Side-chain swaps in a nanobody against a Mesorhizobium DUF982 protein

The target is a DUF982 domain-containing protein from Mesorhizobium: MPRRRFNHTCFCPHDLAICERVFDQVCVDEHLDPLGPDTEILAEMVVAIFRNAHTGERELLEAVRSRWRKVAGTAH

The starting nanobody, numbered sequentially along its chain, is: QVQLVESGGGLVQPGGSLRLSCAASGFTFSSYLMNWVRQPPGKGLEWVSAIEPSGRLIYYADSVEGRFTIIRDNDKKMVYLQMTSLKTEDTAVYYCARVRGFFGVGAALNSEPEGQGTQVTVSS

This is the structural model for those sequences.
């Protein structure tokens, strides 16, 4: 059985649409391939922050953008 | 060429269990987010669950959380939906759907199903 980092997340389609829009915008901002293998980590980050923050789309975008920049900036 | 073949549906009583299967061929299965969607009688498609290409992130609709489990086997090109504690509201034709990327519930709902689906009927 493959290891599951996030076992499951309870979402409605509206919630996932918010996460997808934020993911897409960060990919644009950071010049990431939205289909690239390294970009799956960004998708997981968006979902994790969404679950914890209970915030709107704009606030989620800013939180993800900030966190991604810290991770990417220190590694590259 | 692309084929998604759903199976395992049937008639069950409320509280019962079923396991649906989806056999995939004609595309690079491990590169796709896989979904289950369903169509209740007289209604449009309703999203049920999704599993990302790696299997690390899994999503469920609120209405099925805790009762349904999505599983994928990339070696066998299979997706499964283990359903337990079935309710009459779960009555629908169930389809698997593929989406390129890590999100895509909207795309799965707005596209014609690629398979024929499998009927699940929960009735006393």
């Amino acid at each position: 059985m493959p290891r599951r980092r996030f076992n499951h997340t309870c979402f409605c389609p509206h919630d996932l649409a918010i996460c997808e829009r934020v993911f897409d915008q960060v990919c644009v901002d950071e010049h990431l391939d939205p289909l690239g293998p390294d970009t799956e980590i960004l998708a997981e980050m968006v979902v994790a922050i969404f679950r914890n923050a209970h915030t709107g789309e704009r606030e989620l975008l800013e939180a993800v953008r900030s966190r991604w920049r810290k991770v990417a900036g220190t590694a590259h | 060429q692309v084929q998604l073949v759903e199976s395992g549906g049937g008639l069950v009583q409320p509280g019962g269990s079923l396991r649906l299967s989806c056999a995939a061929s004609g595309f690079t299965f491990s590169s796709y987010l896989m979904n289950w969607v369903r169509q209740p009688p007289g209604k449009g498609l309703e999203w049920v669950s999704a599993i990302e290409p790696s299997g690390r992130l899994i999503y469920y609709a609120d209405s099925v959380e805790g009762r349904f489990t999505i599983i994928r086997d990339n070696d066998k090109k299979m997706v499964y939906l283990q359903m337990t504690s079935l309710k009459t509201e779960d009555t629908a034709v169930y389809y698997c759907a593929r989406v390129r990327g890590f999100f895509g519930v909207g795309a799965a709902l707005n596209s014609e199903p690629e398979g024929q689906g499998t009927q699940v009927t929960v009735s006393s």

All structures and binding effects here are computed estimates, untested by experiment.

What happens with G106I, at a binder glycine that has no steady contact with the target? The swap is predicted to diminish binding, and the starting design remains the parent. No reliable binding pose emerges, so contacts cannot explain the result.

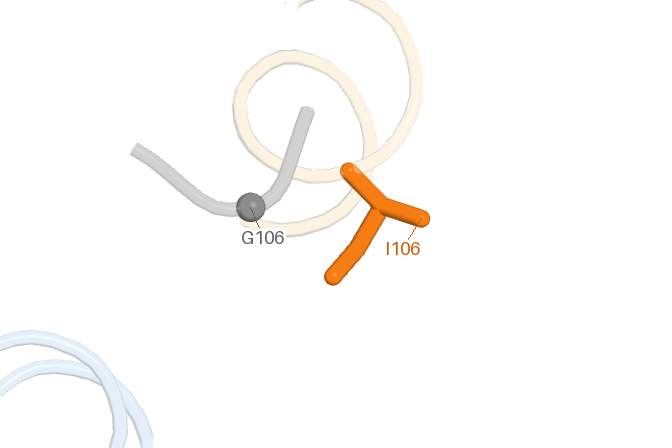
G106I is overlaid on the parent's pose, with old in gray and new in orange, while target residues, blue in other views, are too distant to appear. Each close-up shows one of several predicted models, with close polar atoms joined by dashes; the description keeps to bonds found in a majority of the models.

What about R56K, where the binder's arginine forms a salt bridge with target Glu44? This variant is predicted to bind more tightly and becomes the parent. Lys56 only grazes target Glu40 and Glu44, but binder Leu57 gains contact with target Ala43, and binder Phe103 with target Val46. Binder Glu52 no longer crowds the like-charged Glu40. Better helix packing and less repulsion may outweigh losing the salt bridge and contacts with target His8 and Thr9.

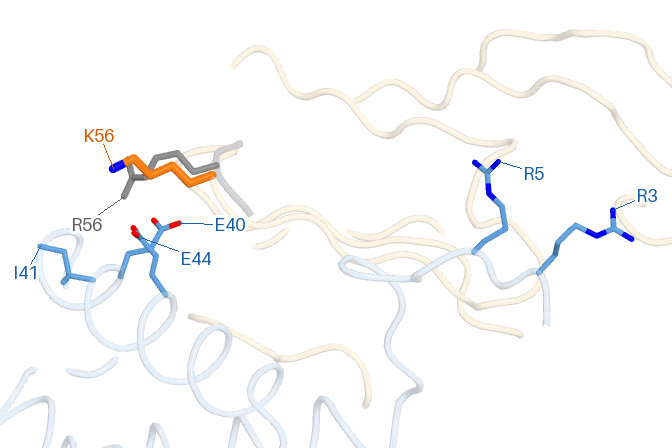
R56K is shown with target Arg3, Arg5, Glu40, Ile41 and Glu44.

How does R100I/G104H fare, given that Arg100 rests against target Leu35 and Gly104 just reaches target Glu20? The predicted effect is strongly negative, and the binder cannot be placed with confidence. Histidine may crowd the loop, or the arginine contact may matter, but the two swaps cannot be separated.

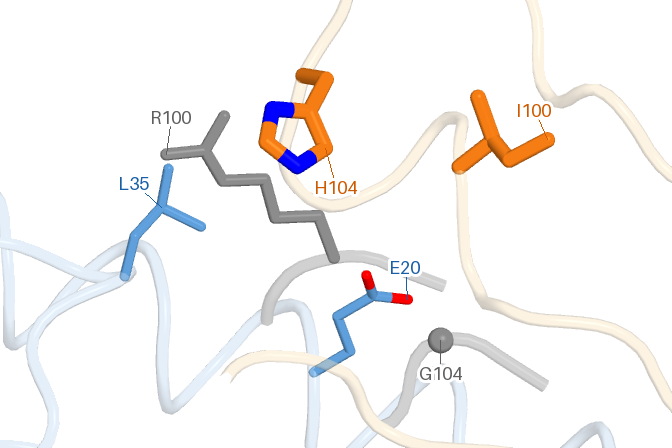
R100I/G104H is overlaid on the parent's pose beside target Glu20 and Leu35.

What does E52I/F102P do, when Glu52 brushes target Glu40 and Phe102 lies against target Phe23, Thr39, Glu40 and Ala43? The pair is predicted to be tolerated, with binding about unchanged, and the parent stays. Ile52 packs against Glu40, Pro102 keeps only Phe23 and Ala43, and binder Tyr59 loses target Val47. A gain at one position may cancel a loss at the other.

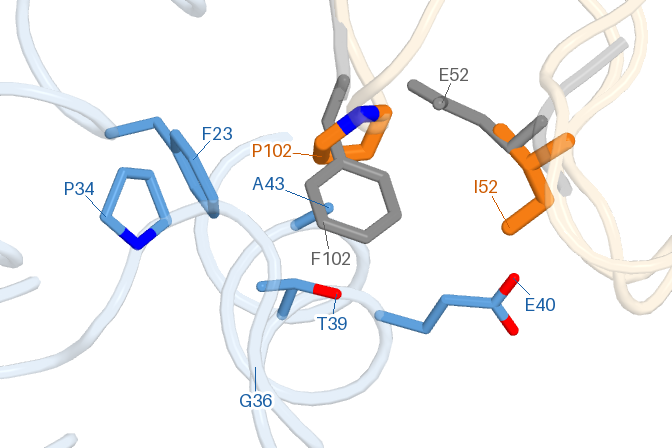
E52I/F102P is shown with target Phe23, Thr39, Glu40 and Ala43.

What follows from F103Y, at a ring nestled among target Cys19, Glu20, Phe23, Ala43, Val46 and Val47? The variant is predicted to bind far worse and has no dependable pose. Tyrosine adds only a hydroxyl, but this largely nonpolar pocket probably lacks the room or the hydrogen-bond partner for it.

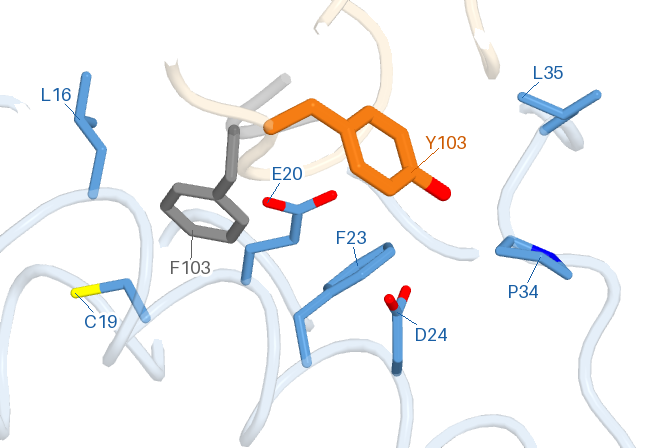
F103Y appears with target Leu16, Cys19, Glu20, Phe23 and Asp24.

And F102Y, on the neighboring ring that touches target Phe23, Thr39, Glu40 and Ala43? It is predicted to bind more weakly. Tyr102 trades the Thr39 contact for a hydrogen bond to the backbone of target Gly36. Meanwhile, binder Glu52 comes close to target Glu40 and Glu44, and binder Phe103 loses target Val46. Repulsion and looser packing may cost more than the new bond returns.

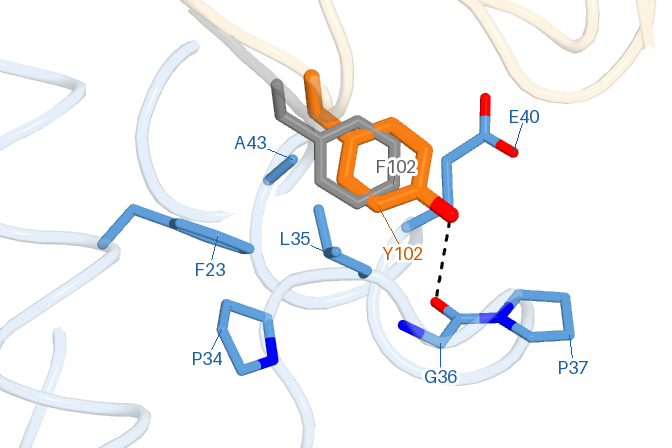
F102Y appears with target Phe23, Gly36, Glu40 and Ala43.

What comes of S54T/Y59F, where Ser54 hydrogen-bonds to target Glu40 and Tyr59 lies on target Phe11, Leu16 and Val47? The pair is predicted to be severely damaging, leaving no trustworthy pose. Both swaps look conservative, and either the added methyl or the missing hydroxyl could be responsible.

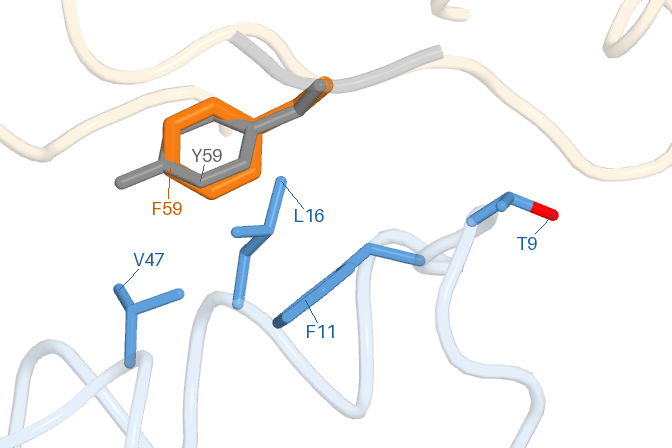
Y59F is shown with target Thr9, Phe11, Leu16 and Val47.

What does E52I do alone, replacing the glutamate that brushes target Glu40? It is predicted to boost binding and joins R56K in the parent. Ile52 packs against Glu40, although binder Tyr59 loses target Val47. Removing a negative charge beside an acidic helix probably helps, as may covering the carbon stem of Glu40. The comparison also suggests that F102P offset this gain in the earlier pair.

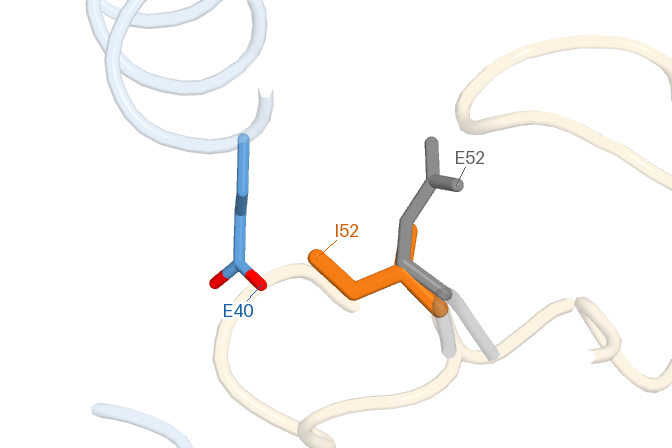
E52I is shown beside target Glu40.

How about L57I/V105P, with Leu57 touching target Ala43, Glu44 and Val47, and Val105 touching target Leu16? The variant is predicted to bind much more weakly, and its placement is uncertain. Isoleucine branches closer to the backbone and proline restricts the loop, so either could spoil the fit despite being nonpolar.

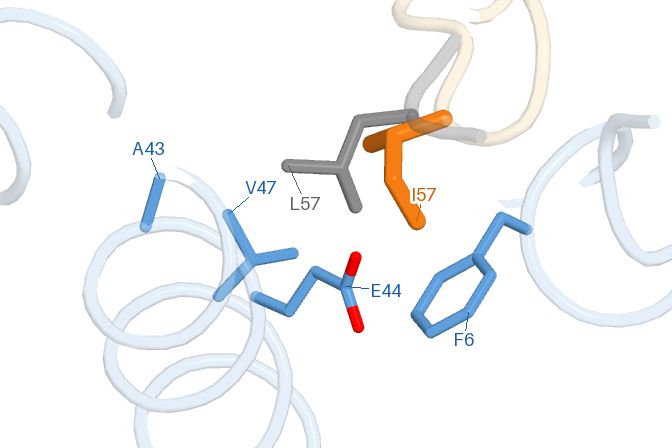
L57I is overlaid on the parent's pose near target Phe6, Ala43, Glu44 and Val47.

What is the effect of S54H/F102W, where Ser54 hydrogen-bonds to target Glu40 and Phe102 meets target Phe23, Glu40 and Ala43? The predicted effect is negative. His54 keeps the bond to Glu40, and Trp102 adds hydrogen bonds to target Thr39 and the backbone of target Pro34. However, binder Leu57 loses Ala43 and binder Phe103 loses target Val46, suggesting that the added bulk loosens neighboring packing.

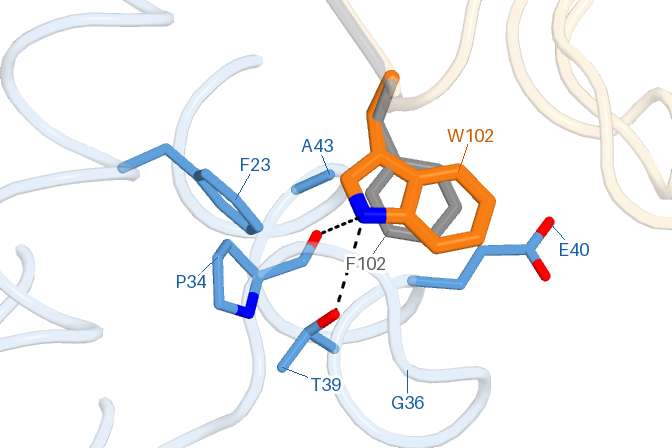
F102W appears with target Phe23, Pro34, Thr39, Glu40 and Ala43.

Where does L57M/Y59T lead, given that Leu57 sits on target Ala43, Glu44 and Val47, and Tyr59 on target Phe11 and Leu16? It is predicted to diminish binding sharply, with no convincing pose. Threonine is probably too short to replace the ring, though the more flexible methionine could also contribute.

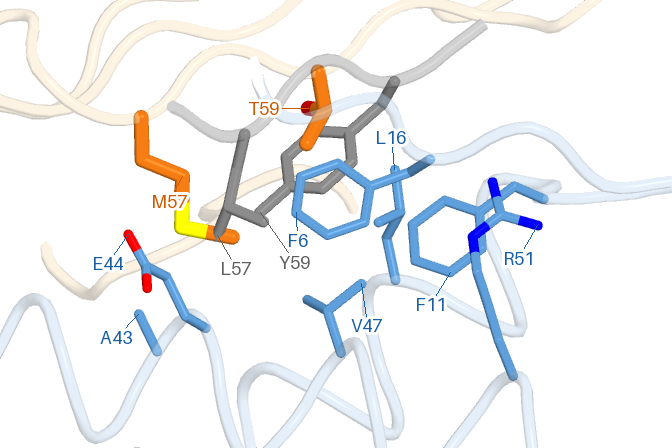
L57M/Y59T is shown with target Phe11, Leu16, Ala43, Glu44 and Val47.

What of F102M/F103Y, which changes both rings that meet target Phe23 and Ala43? This variant is predicted to bind far worse and cannot be reliably positioned. F103Y alone behaves similarly, so the hydroxyl is a plausible cause, and little can be learned about methionine.

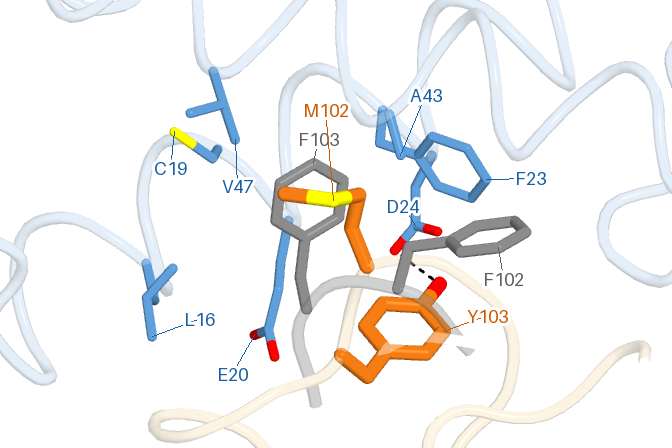
F102M/F103Y appears with target Cys19, Glu20, Phe23, Ala43 and Val47.

How does F102Y/G106I fare, with Phe102 against target Phe23, Glu40 and Ala43, and Gly106 lacking a steady partner? The pair is predicted to be advantageous and is carried into the parent. Tyr102 keeps those contacts and hydrogen-bonds to the backbone of target Gly36, while Ile106 reaches target Pro13. Each swap alone is predicted to be damaging in an earlier parent that still has Glu52. With that charge gone, tyrosine may form its bond without the accompanying repulsion, or the two swaps may support each other. Neither can be credited separately.

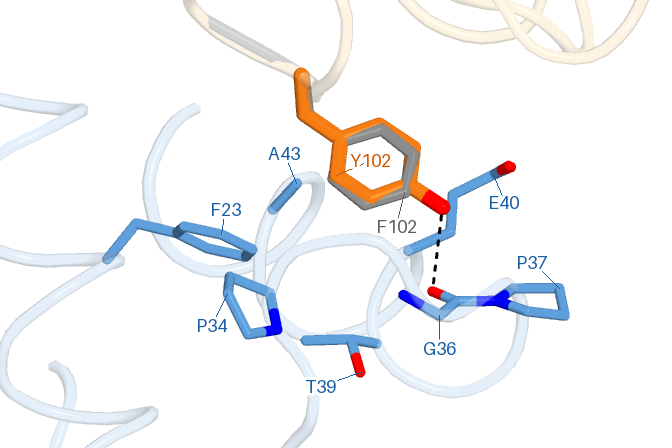
F102Y is shown with target Phe23, Gly36, Thr39, Glu40 and Ala43.

What happens with Y102Q, replacing the tyrosine that touches target Phe23, Glu40 and Ala43 and bonds to target Gly36? The predicted effect is strongly negative. Gln102 keeps the packing partners but loses the backbone bond, and its slimmer, polar side chain probably covers them less well than a ring.

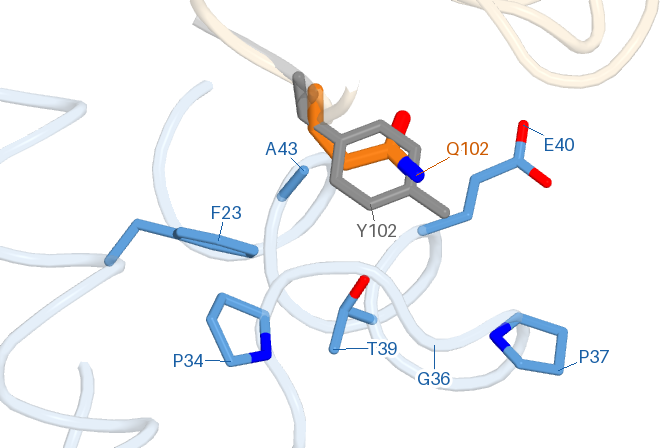
Y102Q appears with target Phe23, Gly36, Glu40 and Ala43.

And Y102K, starting from the same tyrosine contacts? It is predicted to bind worse, though the loss is smaller than with glutamine. Lys102 retains the packing partners and hydrogen-bonds to target Thr39 and the backbones of target Pro34 and Gly36. These bonds seem to compensate only partly for the missing ring.

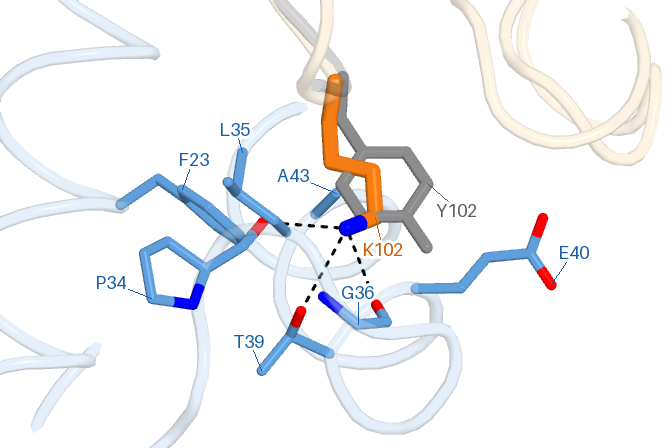
Y102K is shown with target Phe23, Pro34, Gly36, Thr39 and Glu40.

What does F103H do to the ring lodged between target Cys19, Glu20 and Phe23 on one side and target Ala43, Val46 and Val47 on the other? It is predicted to be highly damaging, and no credible pose results. Histidine is smaller than phenylalanine and tyrosine is larger, so their shared polarity is the likelier problem in this pocket.

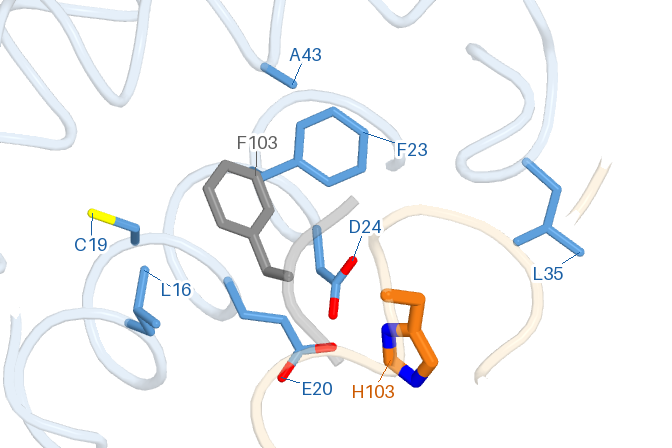
F103H is overlaid on the parent's pose among target Cys19, Glu20, Phe23 and Ala43.

What about S54N/Y102S, where Ser54 bonds to target Glu40 and Tyr102 spans target Phe23, Gly36, Glu40 and Ala43? The variant is predicted to bind much more weakly, with its pose unresolved. Losing the ring is a likely contributor, judging by the single swaps at binder position 102, but asparagine may add its own cost.

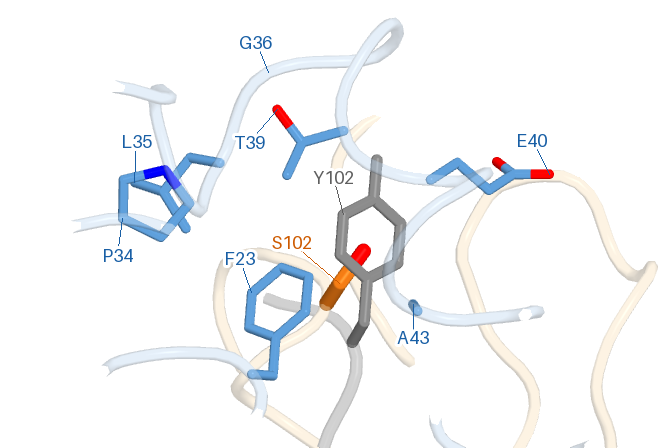
Y102S is overlaid on the parent's pose near target Phe23, Gly36, Glu40 and Ala43.

What follows from Y59D, at the tyrosine covering target Phe11 and Leu16? The swap is predicted to diminish binding greatly, and the binder finds no well-defined placement. A short, charged side chain probably leaves this nonpolar patch uncovered and is costly to remove from water.

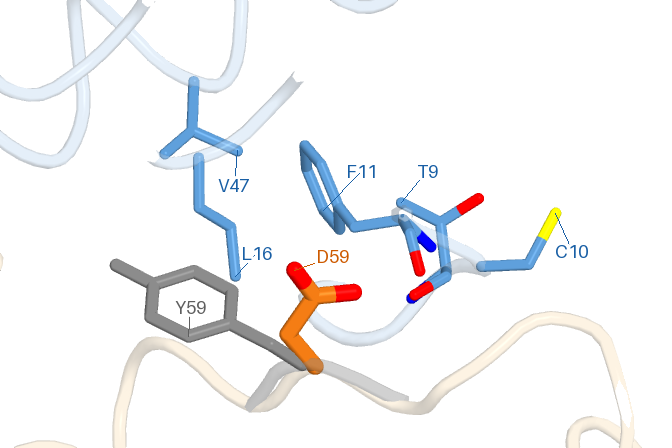
Y59D is overlaid on the parent's pose beside target Phe11, Leu16 and Val47.

How does K56R/Y102P fare, when Lys56 grazes target Glu40 and Glu44, and Tyr102 engages target Phe23, Gly36, Glu40 and Ala43? It is predicted to bind far worse. Arg56 restores the Glu44 salt bridge and forms a backbone hydrogen bond with target Asn7, but sits near the like-charged target Arg5. Binder Ser54 gains a backbone hydrogen bond with Glu40, while Pro102 keeps only Phe23 and Ala43. Earlier variants suggest that both swaps could contribute to the loss.

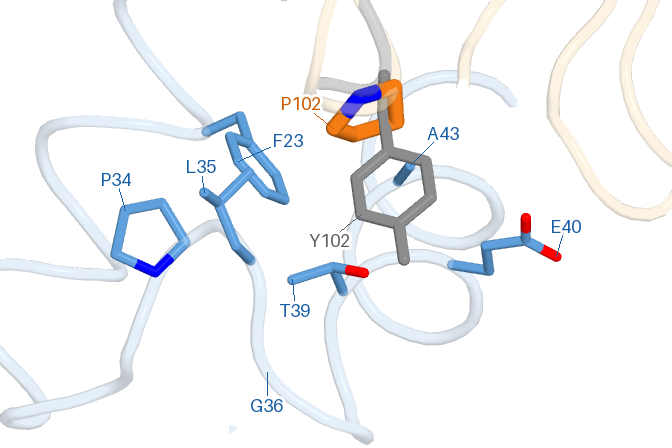
Y102P appears with target Phe23, Gly36, Glu40 and Ala43.

The best design overall carries E52I/R56K/F102Y/G106I: QVQLVESGGGLVQPGGSLRLSCAASGFTFSSYLMNWVRQPPGKGLEWVSAIIPSGKLIYYADSVEGRFTIIRDNDKKMVYLQMTSLKTEDTAVYYCARVRGYFGVIAALNSEPEGQGTQVTVSS

It is predicted to bind far better than the starting nanobody, with moderate confidence in the modeled interface.

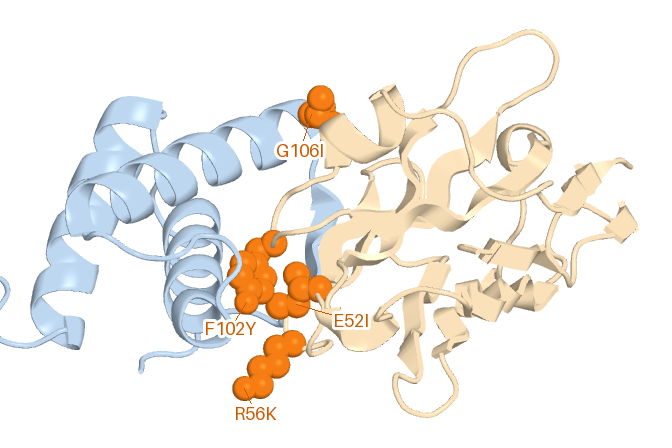
The whole complex shows the target in pale blue and the binder in pale orange, with side chains that differ from the start as orange spheres.

Against this target, the predictions favor a nonpolar anchor with aromatic support. Binder Phe103 fills the pocket between the target's helices, where both polar rings tried are predicted to be very damaging. Binder position 102 does best with a ring over target Phe23 and Ala43. Tyrosine there adds a backbone bond to target Gly36, but its predicted benefit appears only alongside Ile52 and Ile106. Binder Tyr59 covers target Phe11 and Leu16, while binder Trp47, Val105 and Ile106 supply nonpolar contacts around target Pro13 and Leu16.

Beside the acidic target Glu40 and Glu44, the predictions favor uncharged isoleucine at binder position 52 and lysine over arginine at 56. Binder Ser54 and Leu57 seem worth keeping, although they are only ever changed together with another residue. The models argue against polarity at binder position 103, acidic side chains at 52 or 59, and giving up the aromatic ring at 102. They also disfavor extra hydrogen bonds or salt bridges that come at the expense of nonpolar packing.